The starting design was a 71-residue minibinder with a set of strands and a helix, and it had no well-defined position on its target, a thioredoxin family protein from Mycoplasmatota.

Target: MSVMLINTTKENIKNGLDSGIKILNFHASWCPPCKMLKPVLEELVEKQNIDIYRIDVDEDRDFAKEKQITSIPVTFIYKDGKEVTKLLGYMSYENLLNEINKIK

Starting binder: DYKLRTKGETENGYKLEVYYSSKYERFFLFASKDGKEENPSAFLFDDYDIDDDELKKIAEEYVEEIKDELN

A model of the two together, with the target as the first chain:
């Protein structure tokens, strides 16, 4: 059973987004709204048992460019390997959970 | 530390304000719609000399991507 907030790069995700509901989050260490979002993502992992992959845009610039990231934080929700939602900016646990529940 | 550069309101009812922070050398966007929380973001570009009208257009396009389903 995975209970993981995974700081990683595109290469190290491999096929981790291919099944179930997964979250891909872009952030940077200097980013105050990203720092506010981190505990929200941690709560989501703990309470909803969803794997979350976090990409630091300064450590994987190519992936950020590929996903056309122009601001942070950005949170993508994947369902069975498909991006189904793109969420911009900070949001509360309740709001993020509501978006996830719309997809389940 | 935050200096307001532009503000606006989209046709779908979002209010937006864009600030520049000299501490972080980045633009910060705050957007809200009646009954919804703000969604602060940091833009990755750092062109301090960007025209305020162009900055507003970029911010408006960004806000139009916010999903209305958040309530």
């Amino acid at each position: 059973m995975s209970v993981m907030l995974i700081n990683t790069t595109k290469e190290n995700i491999k096929n981790g987004l291919d099944s179930g509901i997964k979250i891909l989050n872009f952030h940077a260490s200097w980013c105050p709204p990203c720092k506010m979002l981190k505990p929200v993502l941690e709560e989501l992992v703990e309470k909803q048992n969803i794997d979350i992959y976090r990409i630091d845009v300064d450590e994987d610039r190519d992936f950020a460019k590929e996903k056309q990231i122009t601001s942070i934080p950005v949170t993508f929700i994947y369902k069975d390997g498909k991006e189904v939602t793109k969420l911009l900016g900070y949001m509360s646990y309740e709001n993020l959970l509501n978006e996830i529940n719309k997809i389940k | 530390d935050y200096k307001l550069r532009t503000k606006g309101e989209t046709e779908n009812g979002y209010k937006l304000e864009v600030y520049y922070s000299s501490k972080y050398e980045r633009f910060f966007l705050f957007a809200s719609k009646d009954g919804k929380e703000e969604n602060p973001s940091a833009f990755l570009f750092d062109d301090y000399d960007i025209d305020d009208d162009e900055l507003k257009k970029i911010a408006e396009e960004y806000v139009e991507e916010i999903k209305d389903e958040l309530n």

All structures and effects on binding described here were computed, not measured. Each variant was made from, and compared with, the best design up to that point, called the parent.

In the L44Y variant, predicted recognition of the target was poorer than in the parent. The substitution put a larger, more polar aromatic side chain into a binder loop. Neither design docked reliably, so contacts could not explain the difference.

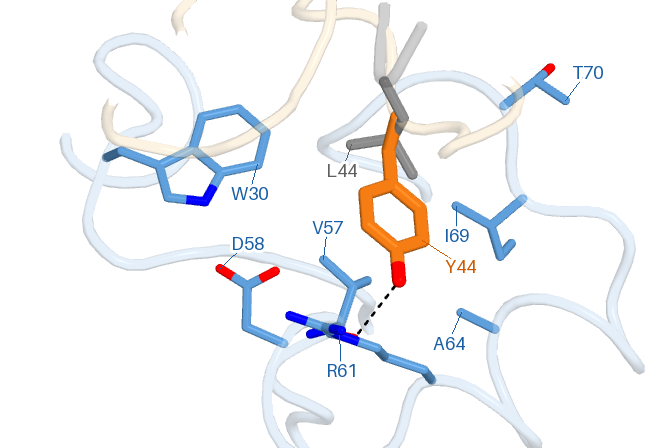
L44Y near target W30, I69 and T70, with the old side chain gray, the new one orange and target residues blue, as in all the close-ups. Throughout, dashed lines are the polar contacts of just the one model drawn; the discussion ignores those that don't recur across predictions.

The binder was next changed by F28W/P40L, with no net effect on predicted binding. A larger ring in strand 3 and a leucine in strand 4 left its placement as uncertain as before.

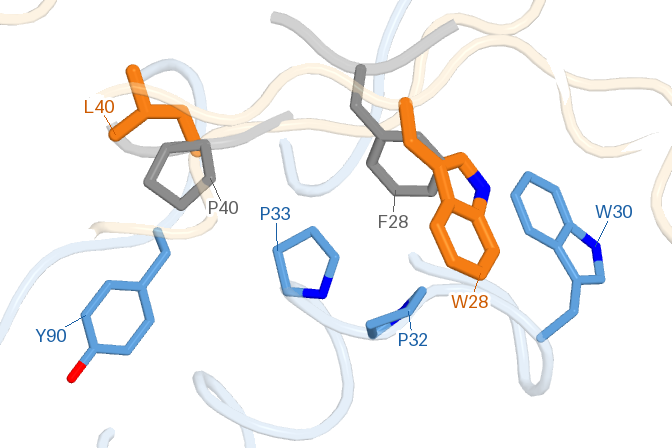
F28W/P40L with target W30, P32, P33 and Y90.

Relative to the parent, Y24M/F28E was expected to bind worse. It removed aromatic rings from a loop and from strand 3 and introduced a negative charge. Again there was no dependable pose to interpret.

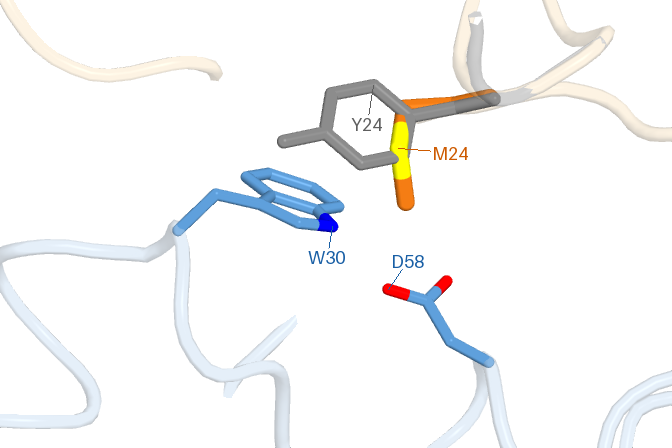
Y24M near target W30 and D58, with the old binder laid onto the new pose.

With S41Y/L44Q, modelled recognition was also poorer. Strand 4 gained a bulky ring and the following loop traded leucine for a polar amide, but the binder still found no settled site.

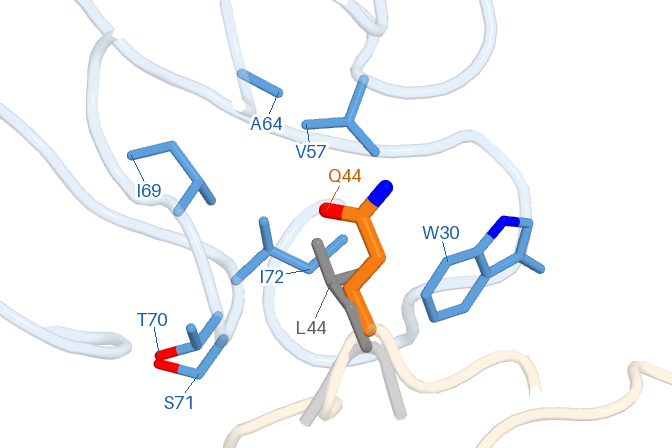
L44Q with target W30, V57 and I69 to I72.

The pair S41M/F43L, both in strand 4, enhanced predicted binding and became the parent. A defined pose now appeared. Binder M41 packed against target S71, L88 and G89, while binder L43 only grazed T70 and S71. Methionine's flexible, nonpolar chain plausibly filled space that serine could not reach, although the two substitutions were not tested separately.

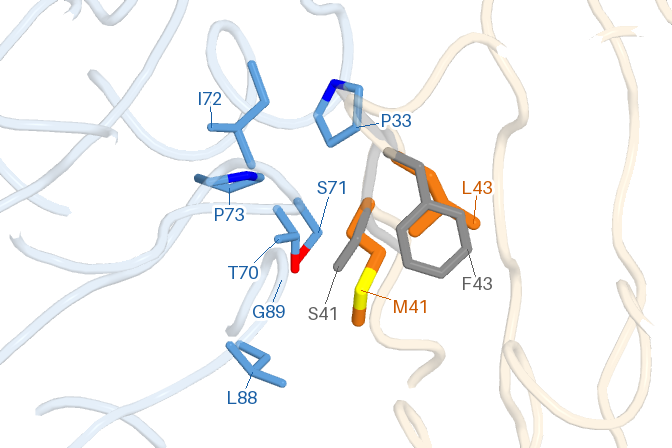
S41M/F43L with target T70, S71, L88 and G89.

F28V/E38I was predicted to bind worse than this parent, and the defined pose was lost. Binder F28 had rested on target P32 and P33, whereas E38, in strand 4, had only brushed target Y90. Aromatic rings pack well against prolines, so shrinking F28 was the likelier cause.

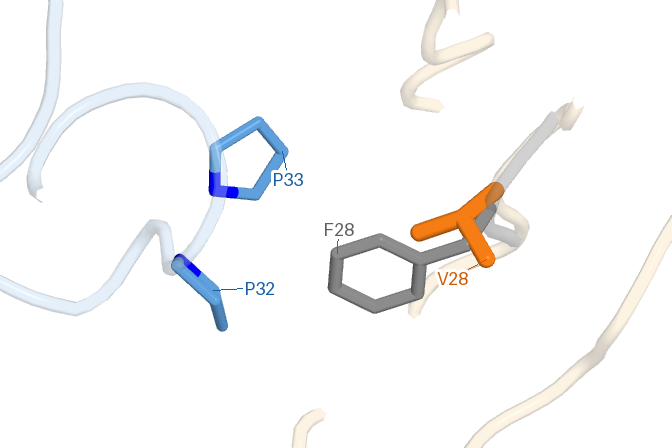
F28V beside target P32 and P33, with the variant laid onto the parent's pose.

In the R26K/E69I variant, computed recognition improved, and both substitutions were kept. In strand 3, lysine lay against target W30 as arginine had. In the helix, binder E69 had packed on target K86 and hydrogen-bonded to its backbone, and the isoleucine packed on target L87 instead. This hydrophobic pairing may have been worth more than the lost bond, but it was not tested alone.

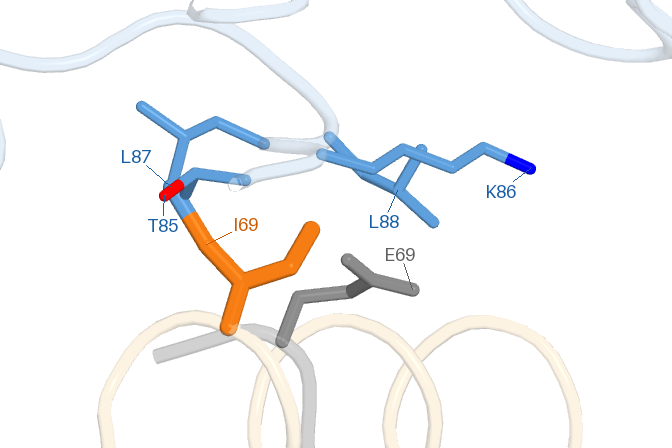
E69I with target T85, K86, L87 and L88.

The single substitution E37L, in strand 4, impaired predicted binding. The glutamate had lain against target N95, and the leucine found no lasting partner. Binder N39 gained a hydrogen bond to the backbone of target L88, which was not enough to compensate. A polar side chain may suit this edge of the interface better than a hydrophobic one.

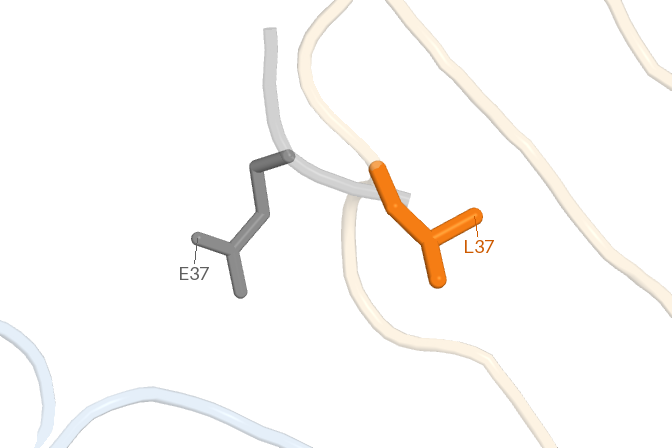
E37L, with the old binder laid onto the new pose and no target residue close enough to draw.

Relative to the parent, P40S was predicted to bind far better, and it was carried forward. Serine gave up the proline's packing on target P33 and Y90 but kept the backbone-to-backbone hydrogen bond with Y90. Next door, binder N39 now bonded to the backbone of target L88 and packed on G89. Proline restricts the backbone, so a small, less constrained residue may have let strand 4 settle against the target. Removing proline had not been sufficient in F28W/P40L, though that variant had a bulkier replacement and an undocked parent.

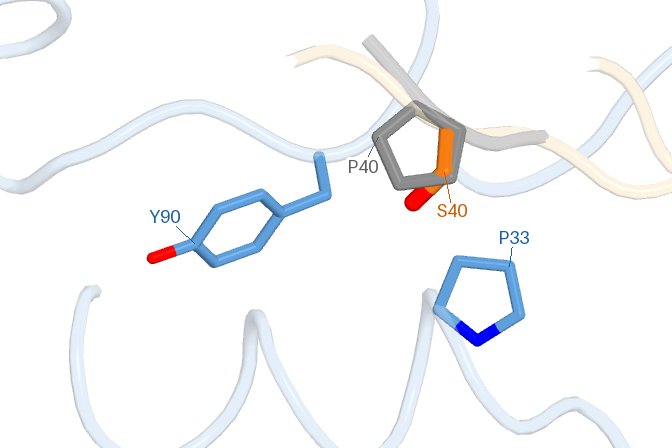
P40S with target P33 and Y90.

In the K26R/E65Y variant, modelled recognition about equalled that of the parent, which was retained. Position 26 packed on target W30 with either side chain. In the helix, tyrosine exchanged E65's salt bridge with target K86 for a hydrogen bond to the backbone of L88, while still packing on that leucine. Elsewhere, binder S40 and I69 gained contacts and Y24, E37 and N39 lost some, so the changes may have cancelled.

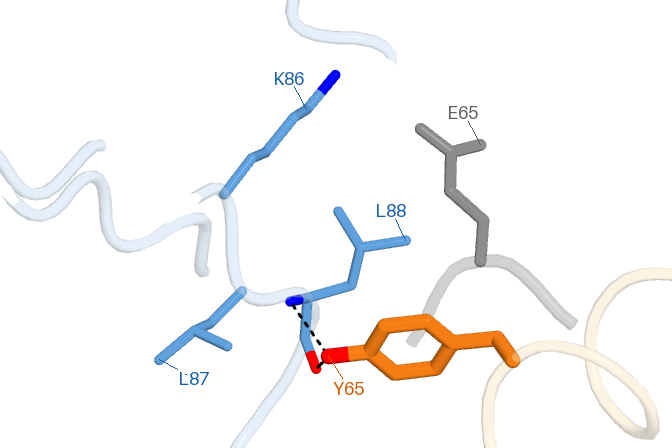
E65Y with target K86, L87 and L88.

Changing strand 4 by N39D/S40E impaired computed binding. Binder N39 had hydrogen-bonded to the backbones of target L88 and Y90, and aspartate kept only the bond to Y90. Asparagine's amide can donate a hydrogen bond to a carbonyl, which a charged carboxylate cannot do. Binder E40 kept its backbone bond to Y90 and added packing on target P33. Either the lost donor or the adjacent negative charges could have been responsible.

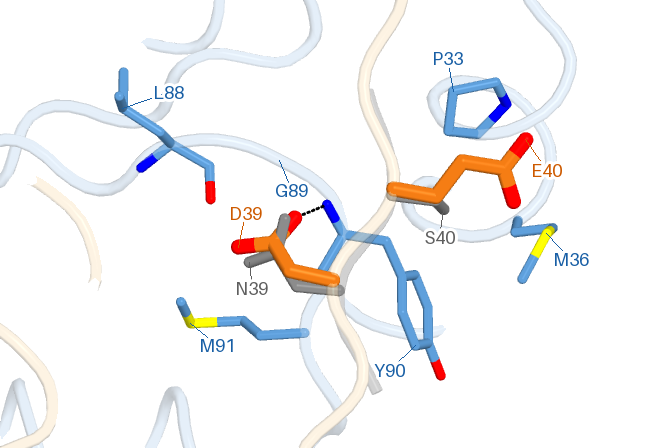
N39D/S40E with target P33, L88, G89 and Y90.

L44Y/I69V was expected to bind far worse than the parent. Binder L44 had nestled among target W30 and I69 to I72, with a backbone hydrogen bond to T70. Tyrosine kept that bond but lost I72 and reached V57 instead. In the binder helix, I69 had by now only skimmed target V84, and valine packed on M91 and E99. Binder E37 lost its hydrogen bond to target N95, and E65 its salt bridge to K86. Since L44Y alone had also been unfavorable in the starting design, a poorly fitting ring was the main suspect.

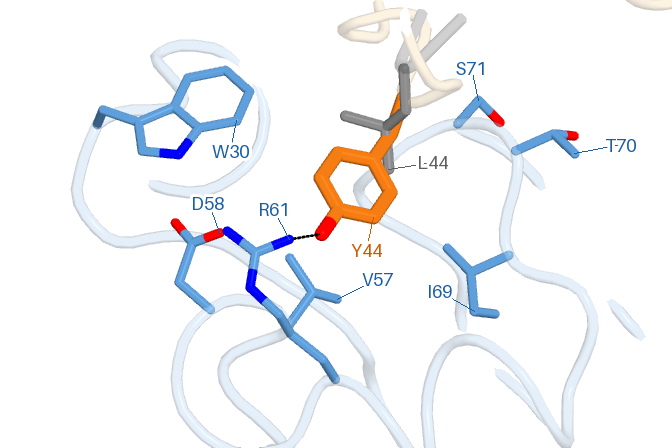
L44Y with target W30, V57, I69, T70 and S71.

With F45I/Y62D, predicted recognition was poorer. Binder F45, in the loop, had made slight contact with target T70, and isoleucine made no persistent contact. From the helix, Y62 had hydrogen-bonded to both the backbone and side chain of T70 and packed on S71. Aspartate bonded to T70 and S71 but lost the backbone bond and the packing. Binder Y24 and F28 also slipped off target W30 and P33, respectively. Tyrosine's reach and ring may both have mattered, though F45I could have contributed.

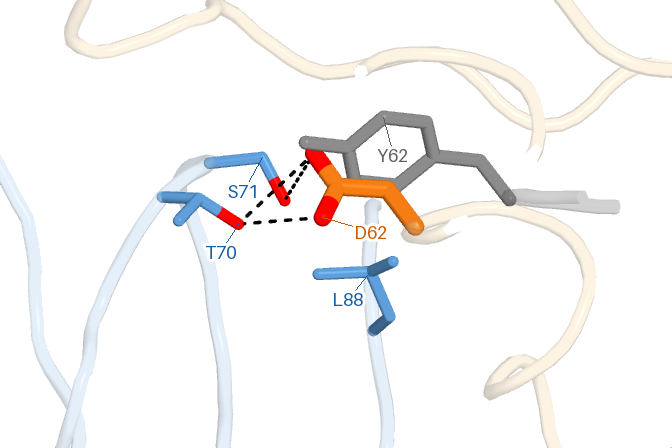
Y62D with target T70, S71 and L88.

The binder was then changed by F28P/E37K, which greatly impaired predicted binding and left no reliable pose. Binder F28 had covered target P32 and P33, and E37 had hydrogen-bonded to target N95. Proline removed the aromatic ring and may have distorted strand 3, while lysine reversed the charge at 37. Their separate effects were unknown.

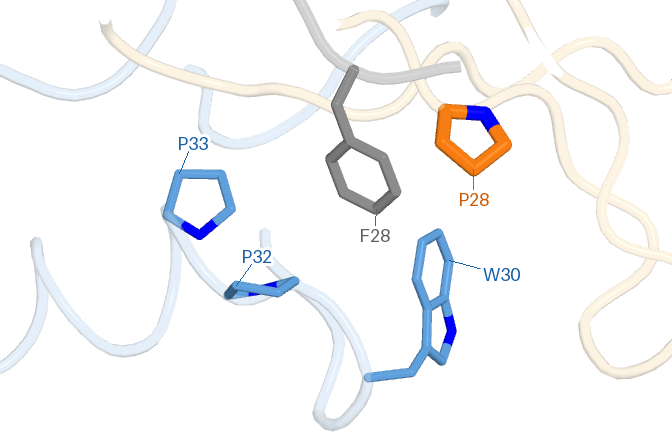
F28P with target W30, P32 and P33.

Relative to the parent, L44V was predicted to bind far worse. Valine touched the same target residues as leucine, W30 and I69 to I72, and kept the backbone bond to T70. Elsewhere, binder E37 and E65 lost their polar links to target N95 and K86. The local contacts did not explain so large an effect, but the shorter, beta-branched side chain may have filled the pocket less well. Together with the tyrosine and glutamine variants, this suggested a need for leucine's particular shape and nonpolar character.

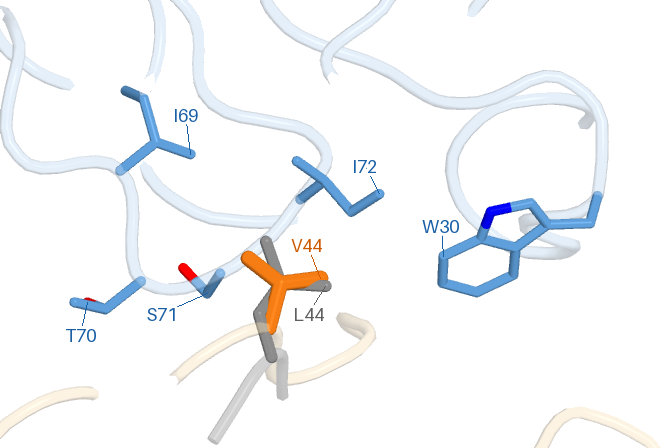
L44V with target W30 and I69 to I72.

In the Y19K/D46V variant, modelled recognition improved, and it replaced the parent. Neither position 19, in strand 2, nor position 46, in the loop, touched the target consistently before or after, so the benefit was presumably indirect. Binder S40 gained packing on target P33, and F45 on T70. The links from binder E37 to N95 and from E65 to K86 disappeared here too, showing that their loss did not always mean weaker predicted binding.

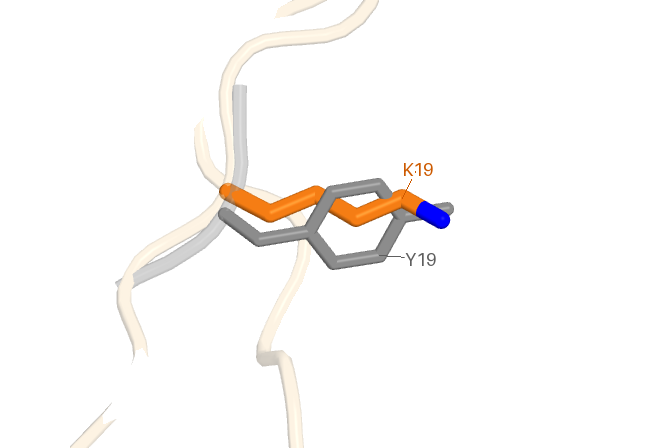
Y19K, with no target residue close enough to draw.

That variant was the best overall. It carried Y19K/R26K/P40S/S41M/F43L/D46V/E69I, had a confidently modelled interface, and was predicted to bind far better than the starting design.

Final binder: DYKLRTKGETENGYKLEVKYSSKYEKFFLFASKDGKEENSMALLFVDYDIDDDELKKIAEEYVEEIKDILN

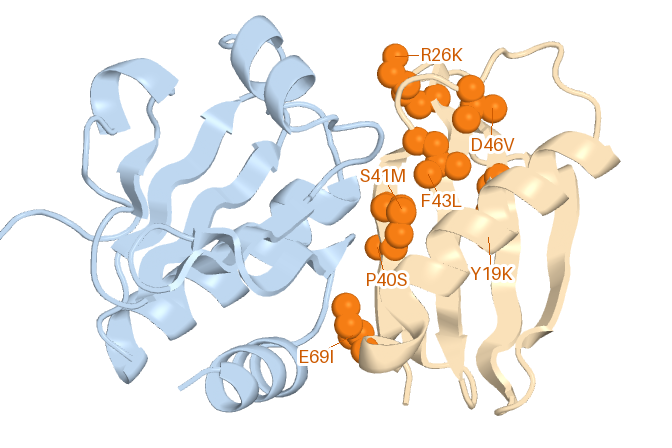
The final complex, with the target pale blue, the binder pale orange and side chains that differ from the start as orange spheres.

For this target, the predictions favored a binder strand and loop that paired with exposed backbone: binder S40 with target Y90, A42 with I72, and L44 with T70. Along that stretch they favored leucine at 44, serine rather than proline at 40, asparagine at 39 to bond to target L88 and Y90, and methionine at 41 against S71, L88 and G89. On one side, binder Y24, K26 and the ring of F28 covered target W30, P32 and P33. On the other, the helix supplied tyrosine at 62 for target T70 and S71, E65 and I66 against L88, and a hydrophobic isoleucine at 69 against L87 and M91. The salt bridge to target K86 appeared dispensable.

The clearest substitutions to avoid, each unfavorable alone in the predictions, were valine or tyrosine at 44 and leucine at 37. Evidence from paired substitutions also argued against a nonaromatic residue at 28, acidic residues at 39 and 40, and aspartate at 62.